The target was a protein from Micrococcales involved in plasmid replication-relaxation.

Target sequence: MMVQLTSRDEAMLEWLGVVRMADVDAIRWALAGLAGETSGSPVSRRKAQQWVARLAGVGLVDRARPNFQDGQVVWATHQAIGRGAPNLYRQTARHEVAVAAASARYLARGYEWFRDRRPGSTQEHQVDGVAIKGDRIELVEVELTPKTLHRYKAIHTNHATRMTTTGVTRVVYLCTPDAARVVAREADRFIFRTERPRLLTLPVLDVRGKWVGDDAPLWDDTAPSASEGGSSGMTVPTPLFEEAGR

Starting nanobody (VHH) binder, numbered sequentially: DVQLVESGGGLVQAGGSLRLSCAASGFTFSARRMYWGRQAPGKGREWVSGISQNGGDTAYASSVKGRFTISRDNAKNTLYLQMNNLKPEDTALYYCVKPLGYAEVTSGGIEGYYYWGQGTQVTVSS

Co-folded model of the target and the binder:
């Protein structure tokens, strides 16, 4: 096998290994971000489709049109990354495609994107991705439908703990409008006022997981984040306690 | 097997300059953003600077901006940090840093997302 890859081709294949599968819109953003220029603009749809066709022609990516998606979903093949194809029929496939869309936009803004660590206990929550740029460490969640309410206590407790003890600068929820409302309401209950502004909820997704909203608040450098002095971790949040006695 | 070997540290008076180098091997260097990190005595590891794959985008921690310059030579698989106007608070072990690929992440702290070299000591006397 004598396939020659550019450095961007290798980075793209590795990224597909991280996010597992991506739609063509996400590929547009990832190609821009992994080119090393982080202007915040995606490549054209034509350039993304040409990239997919070229890599598919040499067996390094594959694609399908799953029922949950109007367009193609793309993944790196076993030949490219040593992993089997993602299961397009799982209930979570739509959510995974939405996570890849979020990841690609972060890449286009100069962030690295990682999978979160596996939970070590039932008190730990694994987020959908970790985005890092400089000293900014962001926990990223994609929420297409609200979780059952009893789950939010443990989840937001974990977010608050990570914001105070692990150097996490903020938590970002990329949501449908209904999920954004529920997430924010439950965060008001379980996260101290000192950390609460560092949990951002943005209603940027529709129920199908497509990106439809304005992400400008995500990239505003004047928005709240971990301060340059950083949280020292002096206070452990009290997730069951509401300030006004509510 | 990934190797990152830092060099160029030493003892320098405040206001002085040093140039750190990092020789990289075991991966496609030009495919990766690369970073410098540091660890001051008694402190945790912190990010210092980063550079994109082709060198076209650079970023710096606020404490070093305007004094430090990151660069890379992809033909030599080498990362550099030019440090000017050094201050005693810059005293630290300086690390060349590569992001992990799709390998499993084992911790939630910054060091768990990156491969760190052995480090080179920079000591700035007042």
């Amino acid at each position: 096998m004598m396939v020659q890859l550019t450095s961007r081709d290798e980075a793209m294949l590795e990224w597909l290994g991280v996010v597992r599968m991506a739609d063509v819109d996400a590929i547009r953003w990832a190609l821009a971000g992994l080119a090393g220029e982080t202007s915040g603009s995606p490549v054209s749809r034509r350039k993304a489709q040409q990239w997919v066709a070229r890599l598919a022609g040499v067996g390094l990516v594959d694609r399908a049109r799953p029922n949950f998606q109007d367009g193609q979903v793309v993944w790196a093949t076993h030949q490219a990354i040593g992993r089997g194809a993602p299961n397009l029929y799982r209930q979570t496939a739509r959510h995974e495609v939405a996570v890849a869309a979020a990841s690609a936009r972060y890449l286009a803004r100069g962030y690295e994107w990682f999978r979160d660590r596996r939970p070590g206990s039932t008190q730990e929550h694994q987020v959908d991705g970790v985005a890092i740029k400089g000293d900014r460490i962001e926990l990223v969640e994609v929420e297409l439908t609200p979780k059952t309410l009893h789950r939010y206590k443990a989840i937001h407790t974990n977010h608050a703990t990570r914001m105070t003890t692990t150097g996490v600068t903020r938590v970002v929820y990329l949501c449908t409008p209904d999920a954004a409302r529920v997430v924010a309401r439950e965060a008001d209950r379980f996260i101290f006022r000192t950390e609460r502004p560092r949990l951002l909820t943005l209603p940027v997704l529709d129920v199908r997981g497509k990106w439809v909203g304005d992400d400008a608040p995500l990239w505003d450098d004047t928005a709240p984040s971990a301060s340059e002095g950083g949280s020292s971790g002096m206070t452990v949040p009290t997730p069951l306690f509401e300030e006004a006695g509510r | 097997d990934v190797q990152l070997v830092e060099s160029g540290g030493g003892l320098v008076q405040a206001g002085g300059s040093l140039r750190l180098s990092c020789a990289a091997s075991g991966f496609t260097f030009s495919a990766r953003r690369m970073y410098w990190g540091r660890q001051a005595p008694g402190k945790g590891r912190e990010w210092v600077s980063g550079i994109s794959q082709n060198g076209g985008d650079t970023a710096y921690a606020s404490s070093v901006k305007g004094r430090f310059t990151i660069s890379r030579d992809n033909a030599k698989n080498t990362l550099y940090l030019q440090m000017n106007n050094l201050k005693p608070e810059d005293t630290a072990l300086y690390y060349c840093v590569k992001p992990l690929g799709y390998a499993e992440v084992t911790s939630g702290g910054i060091e768990g997302y990156y491969y760190w070299g052995q480090g080179t000591q920079v000591t700035v006397s007042s």

All structures and effects on binding described here came from computation, not experiment.

## Round 1: G101S/G109A

According to the prediction, the G101S/G109A variant bound about as well as the starting design, which remained the current lead. In CDR3, S101 only grazed target E14, as glycine had, and position 109 made no stable contact either way. The binder shifted, gaining contacts with target F241 and R83 while losing others with G33 and I81.

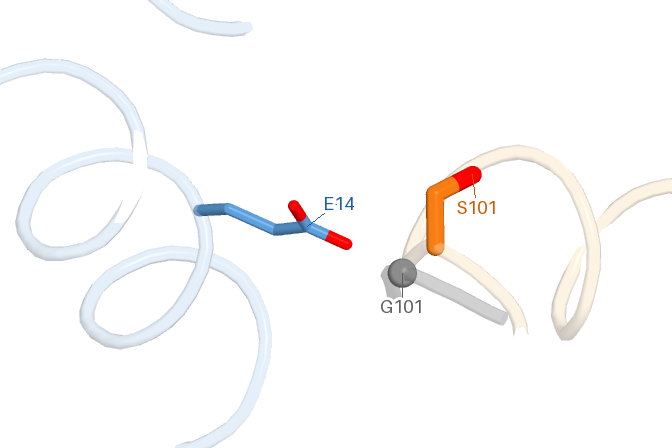
G101S near target E14, with the old side chain in gray, the new one in orange and target residues in blue. Here and below, any dashes link polar atoms that lie close in one sampled model; the text follows the consensus of the predictions, so the two can differ.

## Round 2: S30I/S52V

The S30I/S52V variant was expected to bind far less tightly than the current lead. In CDR1, isoleucine replaced the S30 hydrogen bond to target S7 with simple packing, while V52 in CDR2 lay against target G36 as serine had. Hydrophobic, branched side chains may have suited these spots poorly, although neither change was tested alone.

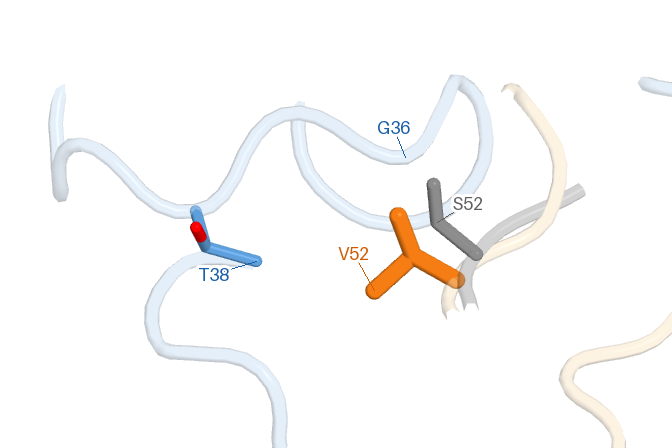
S52V with target G36 and T38.

## Round 3: R32K/G112A

The R32K/G112A variant's predicted affinity increased, and it became the current lead. Lysine in CDR1 preserved the salt bridge to target E14, and position 112 in CDR3 made no lasting contact before or after. The binding orientation moved, but the contacts did not explain the gain.

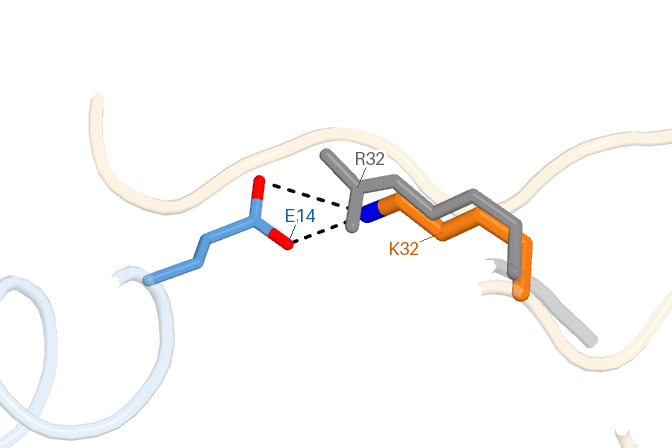
R32K with target E14.

## Round 4: T28I/P99D

In simulations of the complex, the T28I/P99D variant was predicted to bind far less favorably than the current lead, and no reliable binding arrangement emerged. T28 in CDR1 had hydrogen-bonded to target E10, which an isoleucine side chain cannot do. P99 in CDR3 had rested against target E112 and F114, where aspartate would put a negative charge beside a carboxylate and an aromatic ring. Either change could have been responsible.

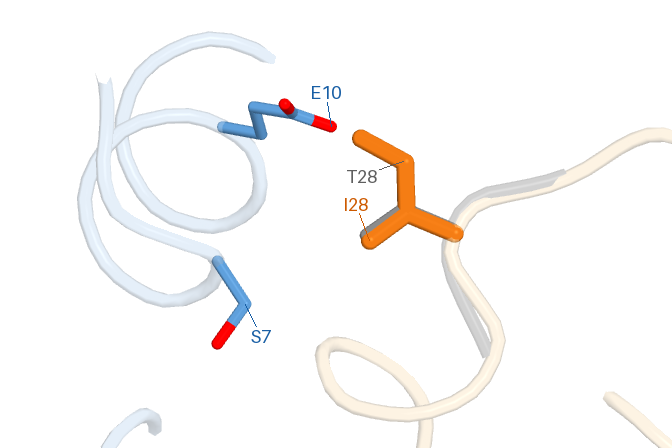
T28I with target S7 and E10, shown with the variant superimposed on the earlier design's pose.

## Round 5: D57E/Y113F

The prediction had the D57E/Y113F variant binding far worse than the current lead. D57 in CDR2 had hydrogen-bonded to target T38, whereas the longer glutamate merely brushed that region. In CDR3, F113 kept the tyrosine's packing against target F114, V130 and I132. Binder T28 also lost its hydrogen bond to target E10, so the cost may have come from disturbed polar contacts.

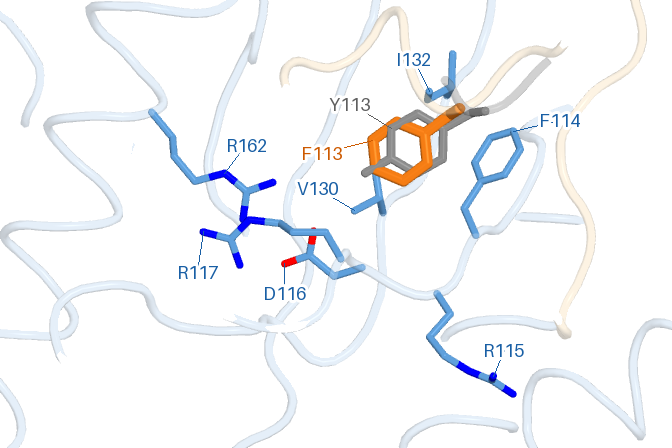
Y113F with nearby target residues, including F114, D116, V130 and I132.

## Round 6: S30R/Y35S

The S30R/Y35S variant was expected to bind less tightly than the current lead. R30 lay against target S7, which serine had only grazed in this lead. Y35 in CDR1 had both packed against and hydrogen-bonded to target E112, and serine was apparently too short for either role. Binder Y114 picked up a hydrogen bond to that glutamate, but the pair of changes remained unfavorable.

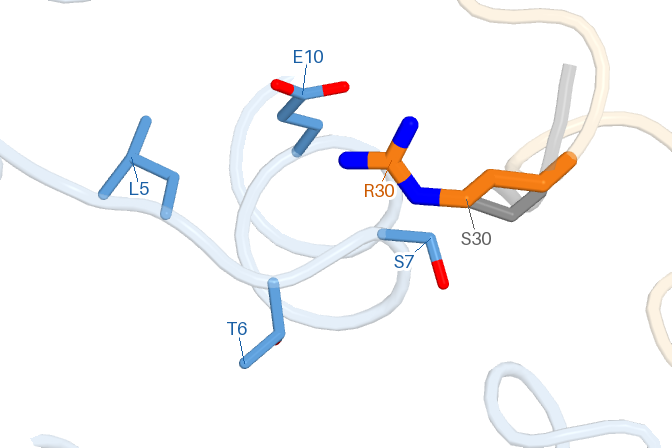
S30R with target L5, T6, S7 and E10.

## Round 7: S30G/G101P

For the S30G/G101P variant, computed affinity rose, making it the current lead. G30 stayed at the margin of target S7, while P101 packed against target E14, which glycine had scarcely reached. Proline may have helped by adding contact surface and stiffening CDR3, though its share could not be separated from that of S30G. Binder Y102 lost a hydrogen bond to the backbone of target I81.

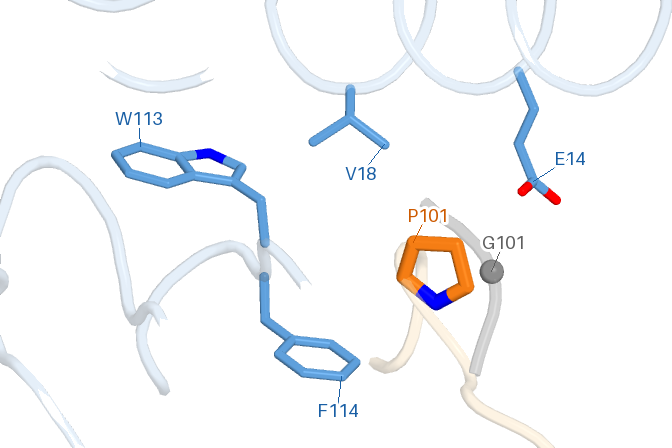
G101P with target E14, V18, W113 and F114.

## Round 8: L100P/Y102S

As modelled, the L100P/Y102S variant bound far less favorably than the current lead and had no dependable placement on the target. In CDR3, L100 had only skimmed target F114, whereas Y102 had covered target E14, G17 and V18 and hydrogen-bonded to the E14 backbone. The changes removed that ring and put a proline directly between binder P99 and P101, which may have overconstrained the loop.

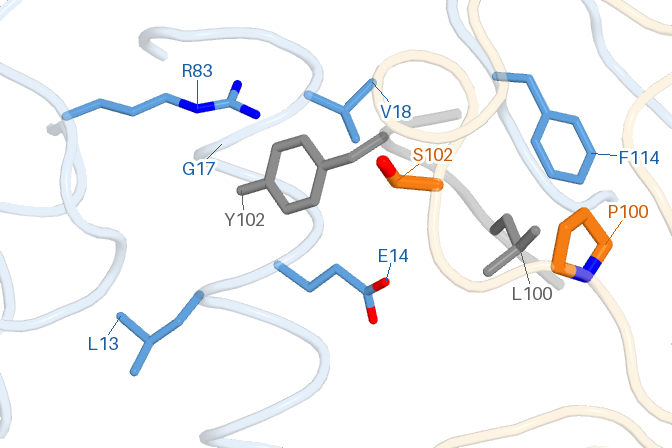
Y102S and L100P with nearby target residues, including E14, G17, V18 and F114.

## Round 9: T28V/D57S

According to the prediction, the T28V/D57S variant bound worse than the current lead. V28 packed against target S7 and E10 as threonine had, but offered no hydroxyl to these polar neighbors. S57 kept the hydrogen bond to target T38 while losing the aspartate's packing there. These subtle differences might have outweighed new contacts from binder I110 and W116 to target F241.

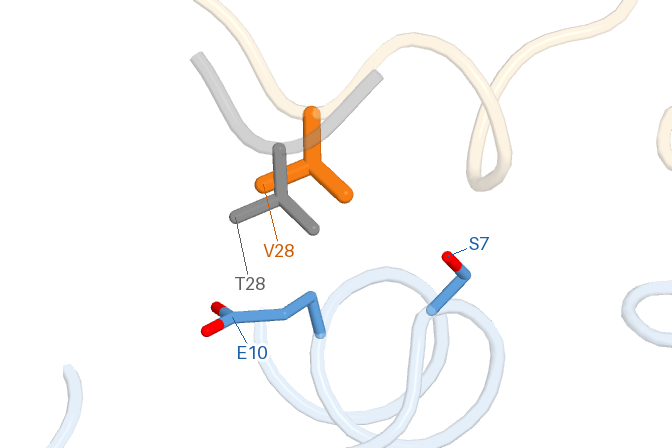
T28V with target S7 and E10.

## Round 10: Y35D/I110L

The Y35D/I110L variant was expected to bind more weakly than the current lead. Like serine before it, D35 failed to engage target E112, and its charge could have repelled that glutamate. In CDR3, I110 had touched both I132 and I137 on the target's strands, but leucine retained only I137, suggesting that shape mattered as well as hydrophobicity.

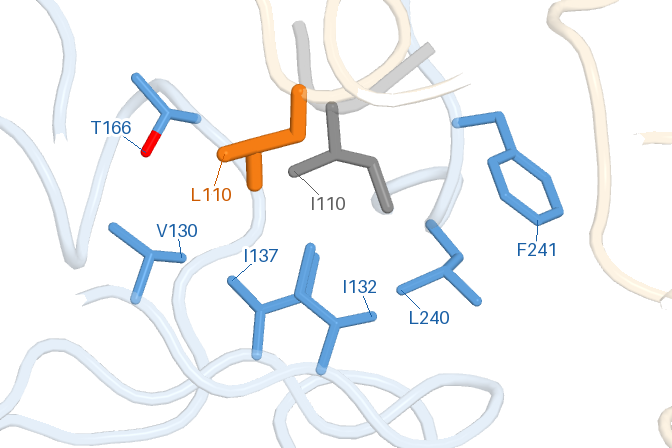
I110L with nearby target residues, including I132, I137, L240 and F241.

## Round 11: Y102S/Y113L

The Y102S/Y113L variant's modelled affinity increased, and it took over as the current lead. Position 102 gave up its contacts with target E14, G17 and V18, and the serine's backbone hydrogen-bonded to target R115. L113 kept contact with target F114 but left V130. Binder V105 now packed against target V130 and D116 and formed a backbone-to-backbone hydrogen bond with R115.

The smaller side chains apparently let CDR3 settle along this target loop. Y102S was therefore compatible with a gain, and the round 8 result probably reflected L100P or the absence of Y113L.

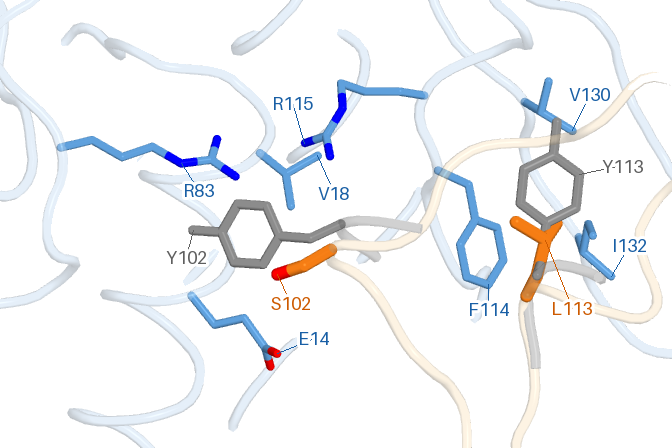
Y102S and Y113L with nearby target residues, including E14, F114, R115 and V130.

## Round 12: K32R/G109A

In simulations, the K32R/G109A variant was predicted to bind less favorably than the current lead. Arginine maintained the salt bridge to target E14 and A109 made no stable contact, but binder E104 in CDR3 lost a salt bridge to target R118. The result agreed with round 3 in suggesting a preference for lysine, although G109A could have disturbed the resettled loop.

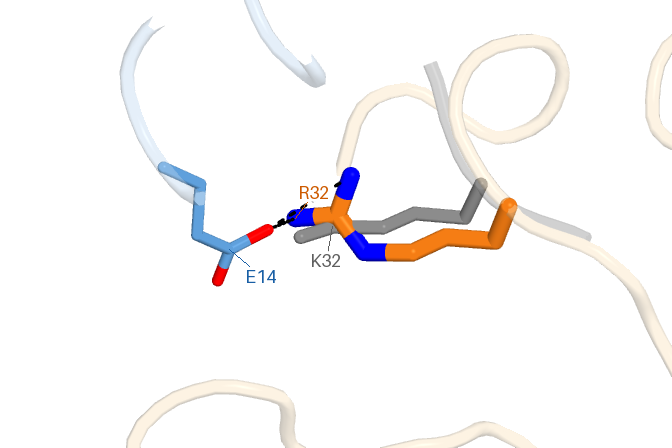
K32R with target E14.

## Round 13: G30D/G109A

The prediction had the G30D/G109A variant binding far worse than the current lead. D30 gained a hydrogen bond to target S7, A109 again had no lasting contact, and binder V105 lost its packing against target R117. These contacts did not explain so large a drop. Proximity to target E10 might have disfavored aspartate, and the isoleucine and arginine results also hinted that larger side chains fit poorly here.

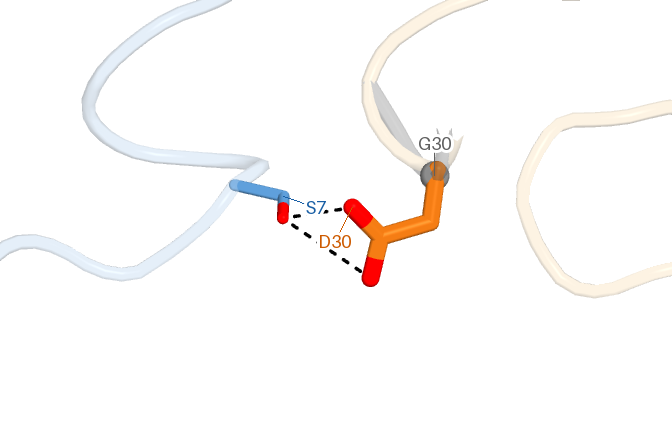
G30D with target S7.

## Round 14: P101S/L113Y

The P101S/L113Y variant was expected to bind less tightly than the current lead. S101 still touched target E14, and Y113 reached target I132 as well as F114. However, binder S102 lost its backbone hydrogen bond to target R115, and E104 lost its salt bridges to target R115 and R118. A bulkier residue at 113, a more flexible one at 101, or both may have pulled CDR3 away from that loop.

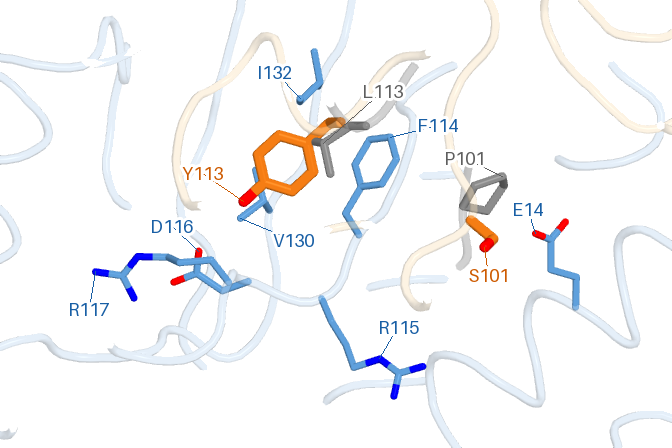
L113Y and P101S with nearby target residues, including E14, F114, R115 and I132.

## Round 15: P99L/T106D

The P99L/T106D variant's predicted affinity fell far below that of the current lead. L99 extended the proline's contact with target E112 to F114 and I132, while D106 in CDR3, like threonine, only grazed target R117. Binder S102 and E104 lost their bonds to target R115, and I110 left target I132. Leucine's extra packing may thus have come at the expense of the loop's overall fit.

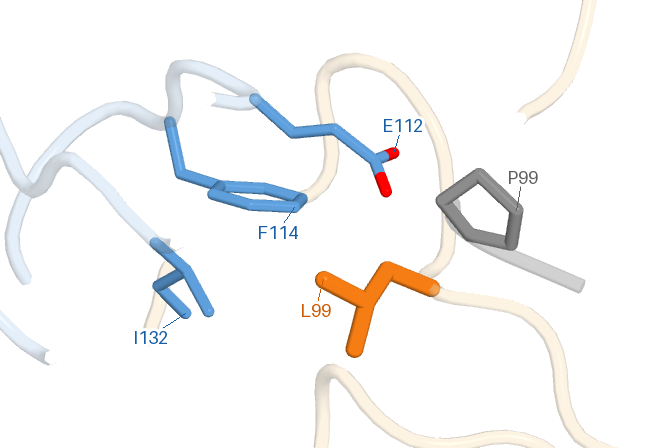
P99L with target E112, F114 and I132.

## Final design and target preferences

The round 11 design was the best overall and was predicted to bind far better than the start, with a confidently modelled interface. It carried S30G/R32K/G101P/Y102S/G112A/Y113L.

Final sequence: DVQLVESGGGLVQAGGSLRLSCAASGFTFGAKRMYWGRQAPGKGREWVSGISQNGGDTAYASSVKGRFTISRDNAKNTLYLQMNNLKPEDTALYYCVKPLPSAEVTSGGIEALYYWGQGTQVTVSS

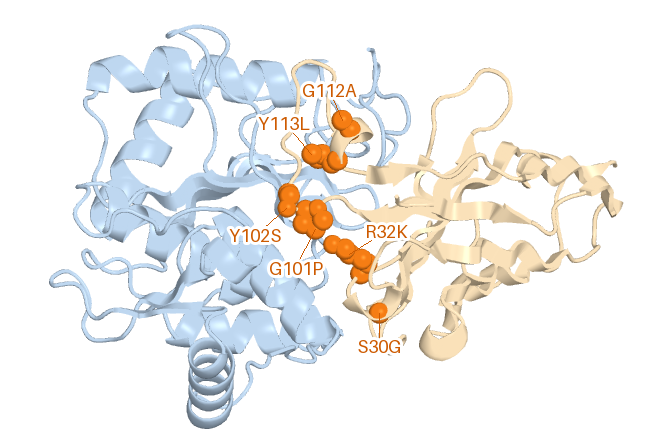
The final complex, with the target in pale blue, the binder in pale orange and side chains that differ from the start as orange spheres.

The predictions favored polar partners for the target's acidic and hydroxyl groups: binder T28 for target E10, K32 for E14, Y35 for E112 and D57 for T38. In CDR3, they favored prolines at 99 and 101 and the smaller S102/L113 pair. In that setting, the backbones of binder S102 and V105 bonded to target R115, and the acidic E104 paired with target R115 and R118. Hydrophobic and aromatic side chains completed the interface, with binder V105 on target V130, I110 on I132 and I137, L113 and Y114 on F114, and W47, V97, I110, Y114 and W116 around F241.

Because changes came in pairs, individual preferences remained inferences. The predictions argued against residues larger than serine at binder position 30, nonpolar replacements at 28, short side chains at 35, altered length at 57, replacement of P99 and an added proline at 100. Above all, they disfavored trading CDR3's hold on the target's R115–R118 loop for extra local packing.